Side-chain swaps in a nanobody against a DUF1659 protein

The target is the DUF1659 domain-containing protein from Anaerovibrio lipolyticus.

Target sequence: MVNRTVVSSALKFGFETEEEKNGQPVIETKTISNMNGLASDEDFQAVAGEIAPLYNKIPDIVYRVDTVALEAA

Starting nanobody, numbered sequentially along the chain: QVQLVESGGGVVQAGGSLRLSCAASGSTDNITRMAWYRQAPGNVRRLVAAILPAVGMTNYEDSVRGRFTISRDNAENTVSLQMNSLKPEDTAIYYCNVKAPEEGSPDLDRSWGQGTQVTVSS

Predicted structure:
Amino acid sequence: MVNRTVVSSALKFGFETEEEKNGQPVIETKTISNMNGLASDEDFQAVAGEIAPLYNKIPDIVYRVDTVALEAA
Amino acid sequence: QVQLVESGGGVVQAGGSLRLSCAASGSTDNITRMAWYRQAPGNVRRLVAAILPAVGMTNYEDSVRGRFTISRDNAENTVSLQMNSLKPEDTAIYYCNVKAPEEGSPDLDRSWGQGTQVTVSS
Repeated sequence: MVNRTVVSSALKFGFETEEEKNGQPVIETKTISNMNGLASDEDFQAVAGEIAPLYNKIPDIVYRVDTVALEAA
Repeated sequence: QVQLVESGGGVVQAGGSLRLSCAASGSTDNITRMAWYRQAPGNVRRLVAAILPAVGMTNYEDSVRGRFTISRDNAENTVSLQMNSLKPEDTAIYYCNVKAPEEGSPDLDRSWGQGTQVTVSS
């Protein structure tokens, strides 16, 4: 059995640009590091709602990114 | 894939109102952005309004701010555009657009409706 421990969490905003690569718009990202990895997805969404208006354009997507350590049981 | 069906277009006199509706079906669980675009004759398609459901954020083209309202009905996967105080310059084909993550890819899939005509007579 393998245990999982969240060792870091981040909130990431994706913005499509006018550049294309392989026929797809290039996505730029802005990252908010050091989020609480134990917080719910709903809490992450609430924080994203407070931060997103500070950017000059509307994001196309919001991600939660967790870094997880795998450990022996 | 997401399928989009627009409705609510028509002919209205200046100063009048219309409500456009766009129903999304198919793989709708992961839609990240919903928007209305419009294309007037001889012009490029331009963003009118967008909503980012995950954060409750909306954005509007300057010429429609205060007159148009974008909203989303979570239960029916429907995005609407309430258009008030319509002007002849609002005459265009209005298109619904959604974006969603493509599985296994960093890219976003984009889906478009077929468009609904709005004509504002003076």

All structures and binding outcomes here are computational predictions, and none has been measured.

1. What happens if the binder takes M57T in CDR2 and D107Q in CDR3? Computed binding goes up, and this becomes the current lead. The shorter T57 still touches the target's helix at A52 and P53 but gives up target I58, while Q107 sheds a negative charge and stays against target Q24. Elsewhere, binder A50 now meets target I58, and binder V55 reaches target Q45. This round cannot divide the credit between the swaps.

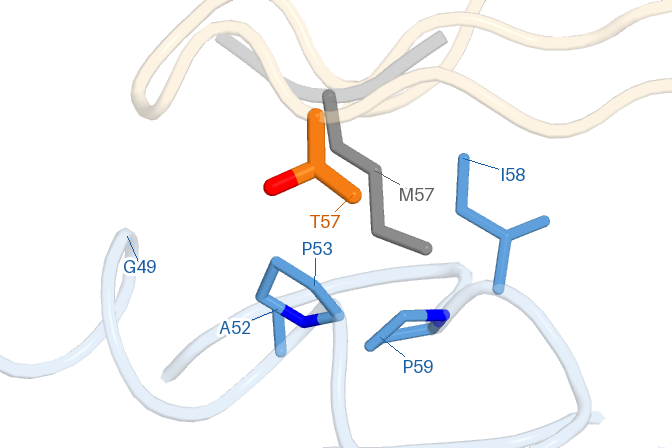
M57T near target A52, P53 and I58, with the old side chain gray, the new one orange and target residues blue. Only one of the repeated predictions is pictured each time, with dashes for its possible hydrogen bonds; the text goes by what most predictions agree on, which may be fewer bonds.

2. How does the current lead respond to V55T in CDR2 with R110H in CDR3? Predicted affinity increases, and both swaps are carried forward. T55 adds a hydroxyl, staying on target A48 and G49 but leaving Q45. At binder position 110, a salt bridge to target E16 gives way to a hydrogen bond and packing with the same glutamate. Histidine may fit there more snugly, though either swap could be responsible.

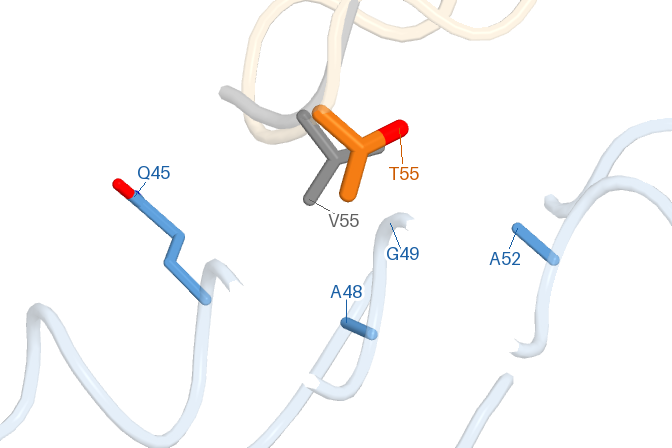
V55T beside target Q45, A48 and G49.

3. What does Q107D, restoring the original aspartate in CDR3, do by itself? The modelled interaction gets far weaker, so Q107 stays. The glutamine rests against target Q24, whereas the variant cannot be placed reliably on the target. A negative charge may be unwelcome at a site that includes target E16 and D60. The starting design does dock with D107, however, so the penalty seems to depend on the other swaps.

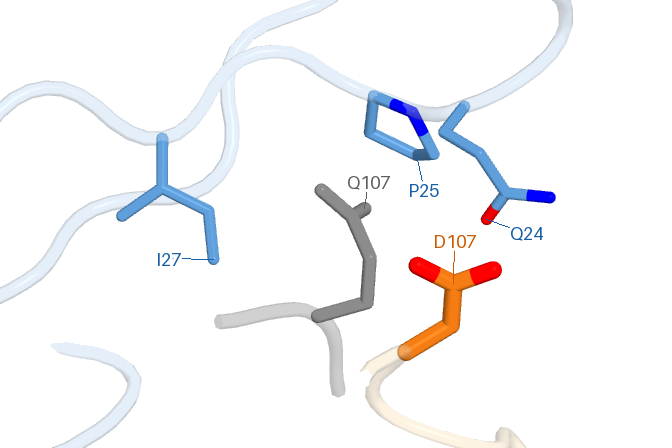
Q107D overlaid on the earlier pose, with target Q24, P25 and I27.

4. Where do L52I in CDR2 and L108P in CDR3 leave the design? It comes out far behind in the prediction and is set aside. Binder L52 normally lies on target I58, P59 and V62, and binder L108 on target E16, I27, D60 and I61. With both replaced, no dependable binding arrangement emerges. Isoleucine branches closer to the backbone and proline restricts a loop, so either could spoil the fit.

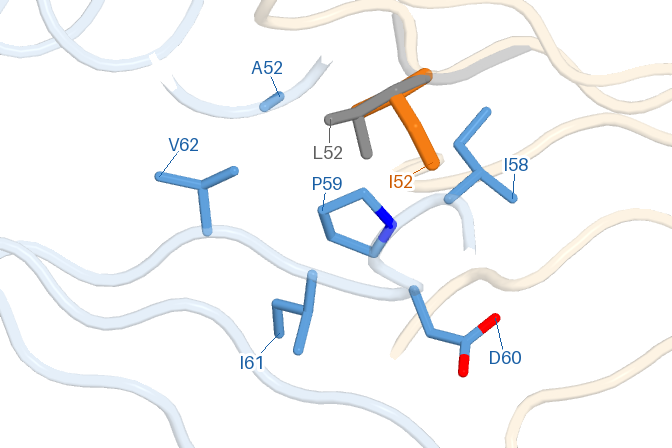
L52I overlaid on the earlier pose, near target I58, P59 and V62.

5. And if L52N in CDR2 is paired with K99Y in CDR3? Computed binding drops sharply, and neither is kept. The variant has no convincing position on the target. Asparagine brings a polar amide to the hydrophobic patch of target I58, P59 and V62, and tyrosine lacks the charge behind the lysine's salt bridges to target E16 and D60. Both are plausible causes.

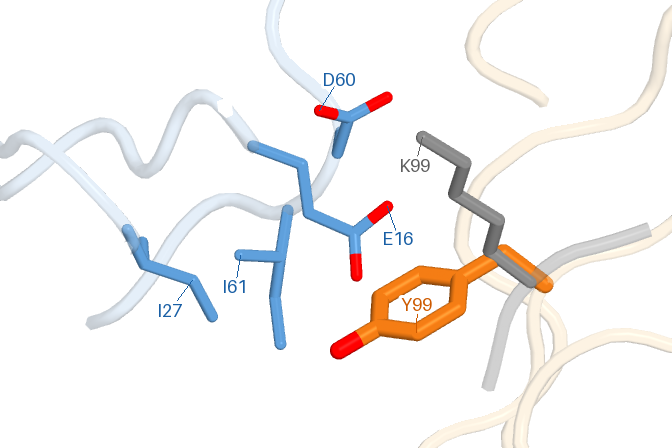
K99Y overlaid on the earlier pose, near target E16 and D60.

6. What difference does S105T in CDR3 make? Predicted affinity is essentially unchanged, and the current lead keeps its serine. Neither residue makes lasting contact with the target, so the extra methyl group probably has nothing to act on.

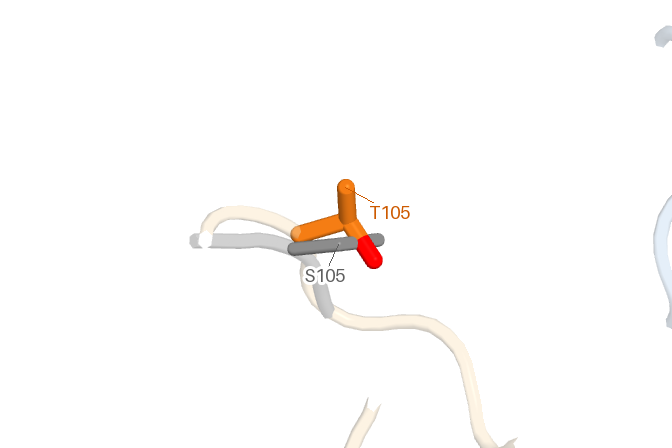
S105T, with no target residue near enough to draw.

7. How does L108I in CDR3 fare alone? It underperforms badly in silico, and L108 remains. Leucine fits among target E16, I27, D60 and I61, but the isoleucine variant finds no reliable binding mode. Since the two side chains are equal in size and similarly hydrophobic, this strand surface appears to select for shape, including where the side chain branches.

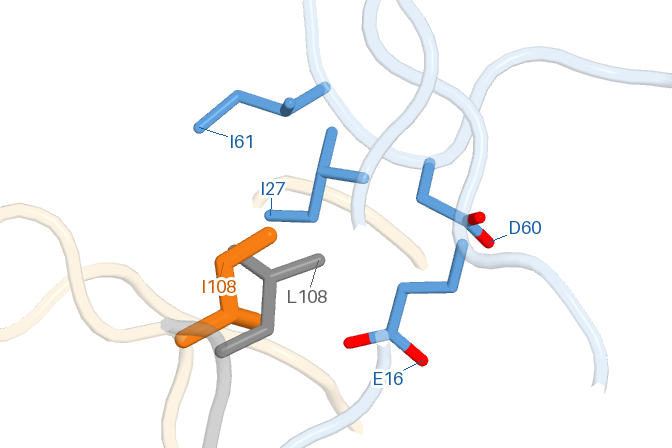
L108I among target E16, I27, D60 and I61.

8. What follows from P53V in the binder's CDR2? The modelled interaction gets stronger, and the swap joins the current lead. Neither the proline nor the valine holds a steady contact with the target, but the neighboring binder residue A54 now touches target V62. The effect is probably indirect: removing proline's ring may let the loop settle closer to the surface.

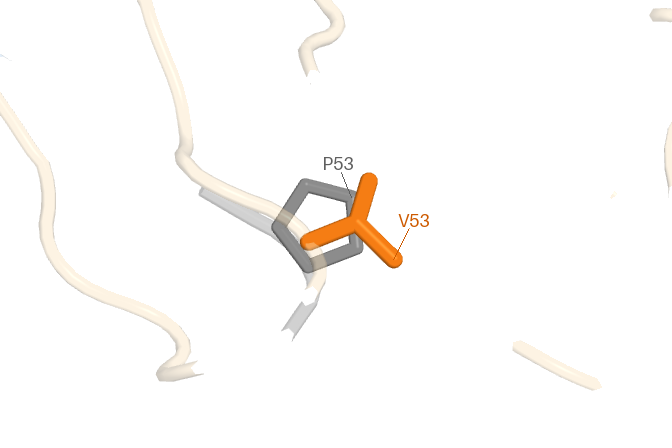
The binder's P53V, with no target residue within drawing range.

9. Turning to CDR1, what comes of T32K? Predicted affinity decreases steeply, so threonine is retained. Binder T32 hydrogen-bonds to the backbone of target D60 and leans on target I61, while the lysine variant has no trustworthy placement. A long, charged side chain presumably cannot reproduce a bond made at such short range, even beside an acidic residue.

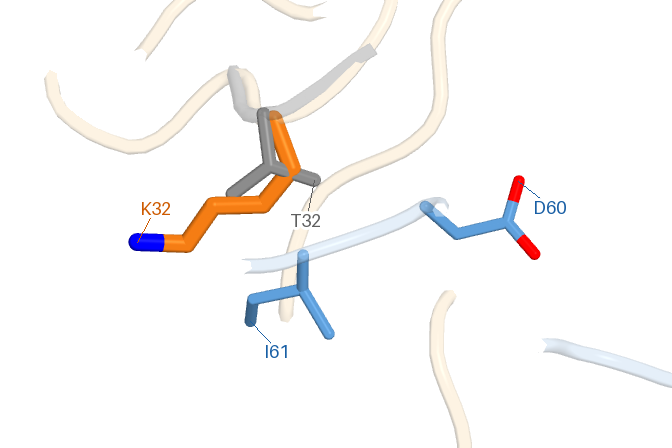
T32K overlaid on the earlier pose, with target D60 and I61.

10. What about R33D in CDR1 together with L108A in CDR3? The pair falls far behind in the prediction and is dropped. In the current lead, binder R33 forms a salt bridge with target D60, and binder L108 covers target I27, D60 and I61. The variant yields no credible complex. Repulsion between aspartates could explain that, as could the gap left by alanine.

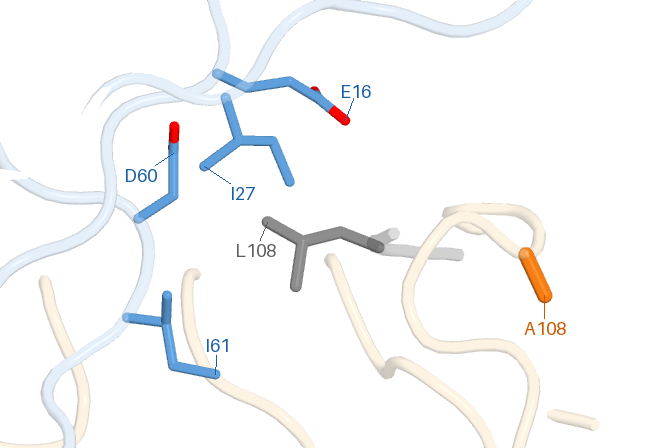
L108A overlaid on the earlier pose, near target I27, D60 and I61.

11. How does the design respond to T32Y in CDR1? Computed binding goes down a long way, and T32 again stays. With tyrosine the docking becomes uncertain, leaving no sign of what would replace threonine's hold on the target's D60 backbone and I61. Tyrosine has a hydroxyl too, but at the far end of a ring. Together with round 9, this suggests that the position needs a small side chain.

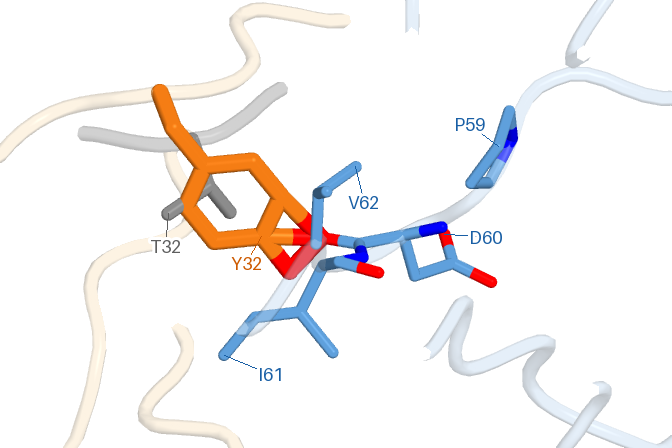
T32Y beside target P59, D60, I61 and V62.

12. What is the effect of K99N in CDR3? The modelled interaction becomes much weaker, and the lysine is kept. K99 forms salt bridges with both E16 and D60 of the target, whereas asparagine manages only a hydrogen bond to D60. Because this swap comes alone, it is good evidence that lysine's charge, its reach or both matter between these acids.

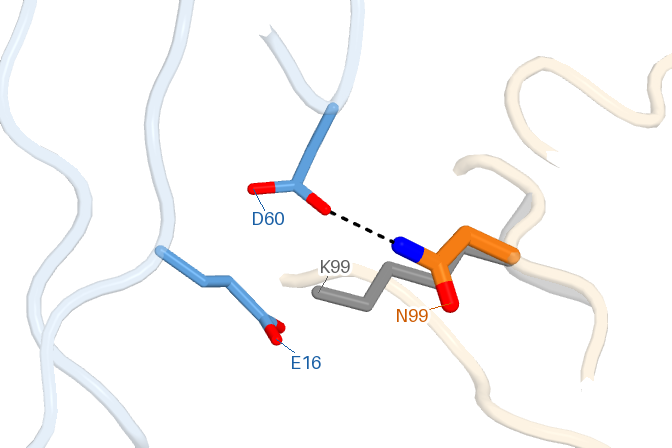
K99N with target E16 and D60.

13. Where does A50W in CDR2 take the design? It underperforms by a wide margin in silico, so A50 remains. Alanine and tryptophan both touch target I58, and the contacts therefore do not explain the loss. One possibility is that the large ring crowds its neighbors.

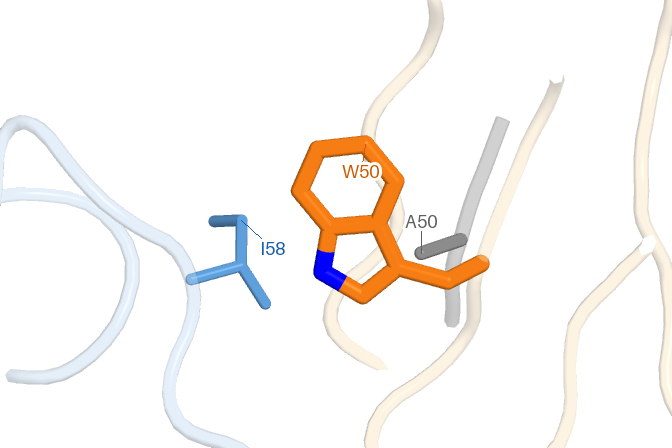
A50W next to target I58.

14. What happens when T57L in CDR2 accompanies K99R in CDR3? Predicted affinity decreases greatly, and both are discarded. Binder L57 keeps target A52 and P53 and adds target I58, as the original methionine did, while R99 preserves the salt bridges to target E16 and D60. Nothing in these contacts accounts for the drop. Extra bulk at either position might shift the fit.

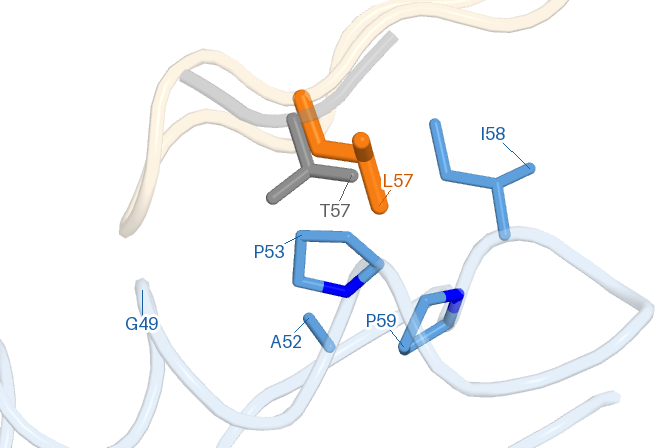
T57L near target A52, P53 and I58.

15. How do N59W in CDR2 and P106I in CDR3 compare with the current lead? They come out about level in the prediction and are not adopted. Binder W59 lies against target I58 just as the asparagine does, and I106, like the proline, only grazes target I27 and Y63. The larger hydrophobic groups find no new partners, which may be why little changes.

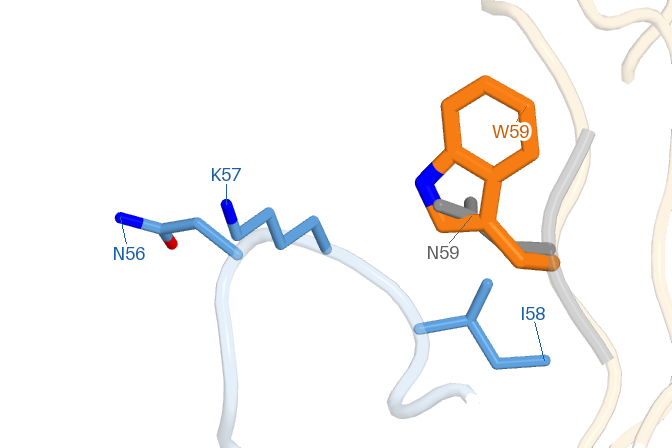
N59W beside target N56, K57 and I58.

16. What results from R33I in CDR1 plus T55I in CDR2? Computed binding goes down, and the current lead stands. Binder I33 still touches target D60 but cannot form the salt bridge, while I55 adds target Q45 to A48 and G49. Nearby, binder L52 and A54 lose target V62, and binder T57 loses target A52. The missing charge, a displaced CDR2 or both may be to blame.

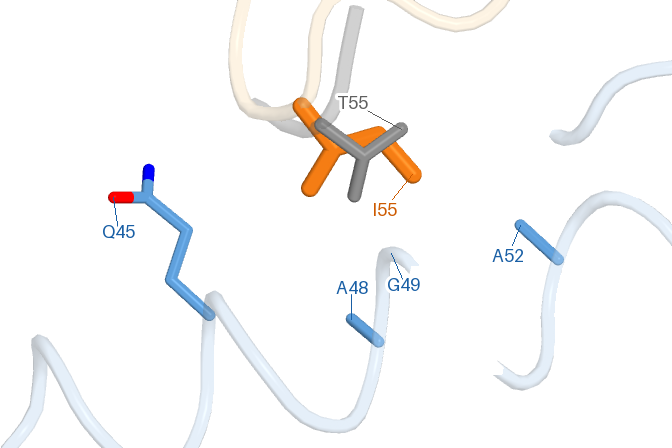
T55I beside target Q45, A48 and G49.

17. What does L52D in CDR2 do as a single swap? The modelled interaction gets far weaker, and L52 is retained. Leucine sits on target I58, P59 and V62, whereas the aspartate variant has no well-defined place on the target. Burying a charge against those nonpolar side chains is likely to be costly. Rounds 4 and 5 also fit a need for leucine here, although each includes a second swap.

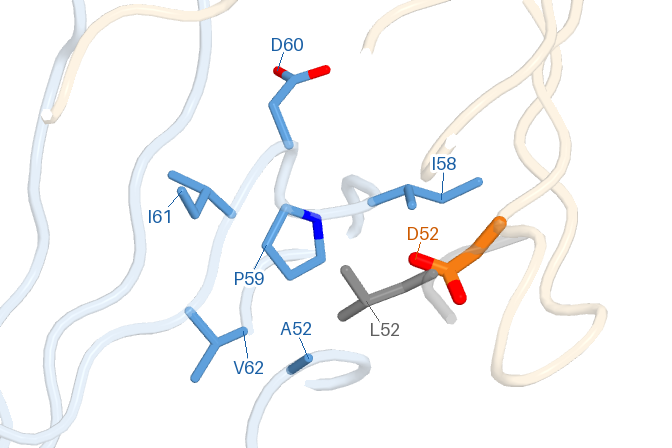
L52D overlaid on the earlier pose, near target I58, P59 and V62.

18. How does A54V in CDR2 turn out? It comes out ahead in the prediction and becomes the current lead. Binder position 54 keeps its backbone hydrogen bond to target Q45 and its contact with target V62, and valine now also presses against Q45. The added methyl groups seem to fill a little space between the target's helix and strand.

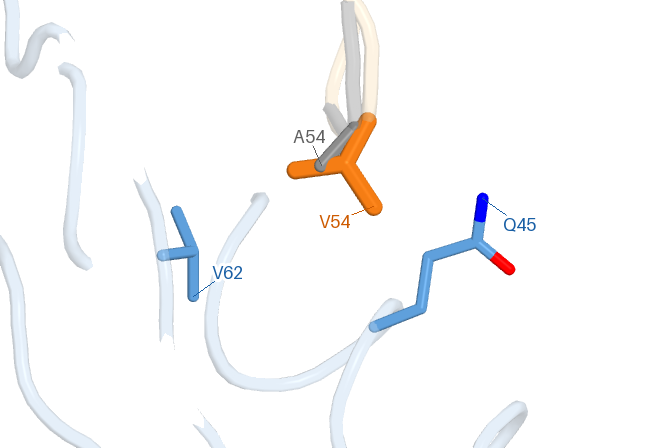
A54V with target Q45 and V62.

The best design overall carries P53V, A54V, V55T, M57T, D107Q and R110H. Its computed binding is far stronger than that of the starting nanobody, and its interface is predicted with confidence.

Final sequence: QVQLVESGGGVVQAGGSLRLSCAASGSTDNITRMAWYRQAPGNVRRLVAAILVVTGTTNYEDSVRGRFTISRDNAENTVSLQMNSLKPEDTAIYYCNVKAPEEGSPQLDHSWGQGTQVTVSS

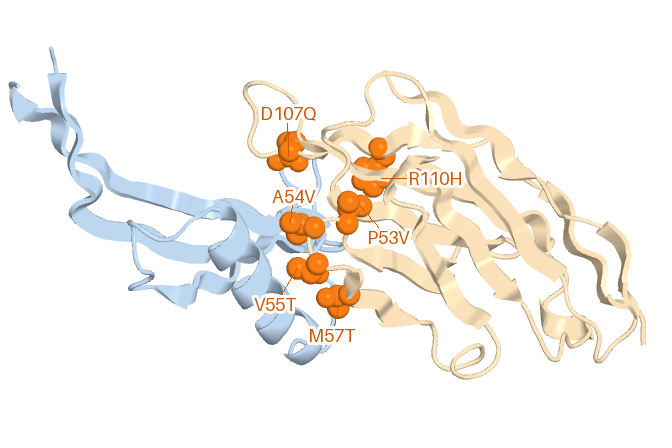
The whole final complex, with the target pale blue, the binder pale orange and side chains that differ from the start as orange spheres.

What, then, does this target want from a binder? Around target E16 and D60, the predictions favor charged and hydrogen-bonding partners. Binder K99 bridges both acids, and a small T32 reaches the D60 backbone. Binder R33 pairs with D60 and H110 bonds to E16, though neither is tested alone.

For packing, the predictions favor leucine at binder position 52, against target I58, P59 and V62, and at position 108, against target I27 and I61. The rest of CDR2 does best with compact residues: alanine at 50, valines at 53 and 54 and, on the weaker evidence of paired swaps, threonines at 55 and 57 along the target's helix. Neutral glutamine is preferred at binder position 107, beside target Q24.

The binder changes to avoid, by these predictions, are aspartate at 52 or 107, long or bulky side chains at 32 or 50, a short neutral residue at 99, and even isoleucine at 108. Replacing R33 also looks risky, while the swaps tried at 59, 105 and 106 offer no evident gain.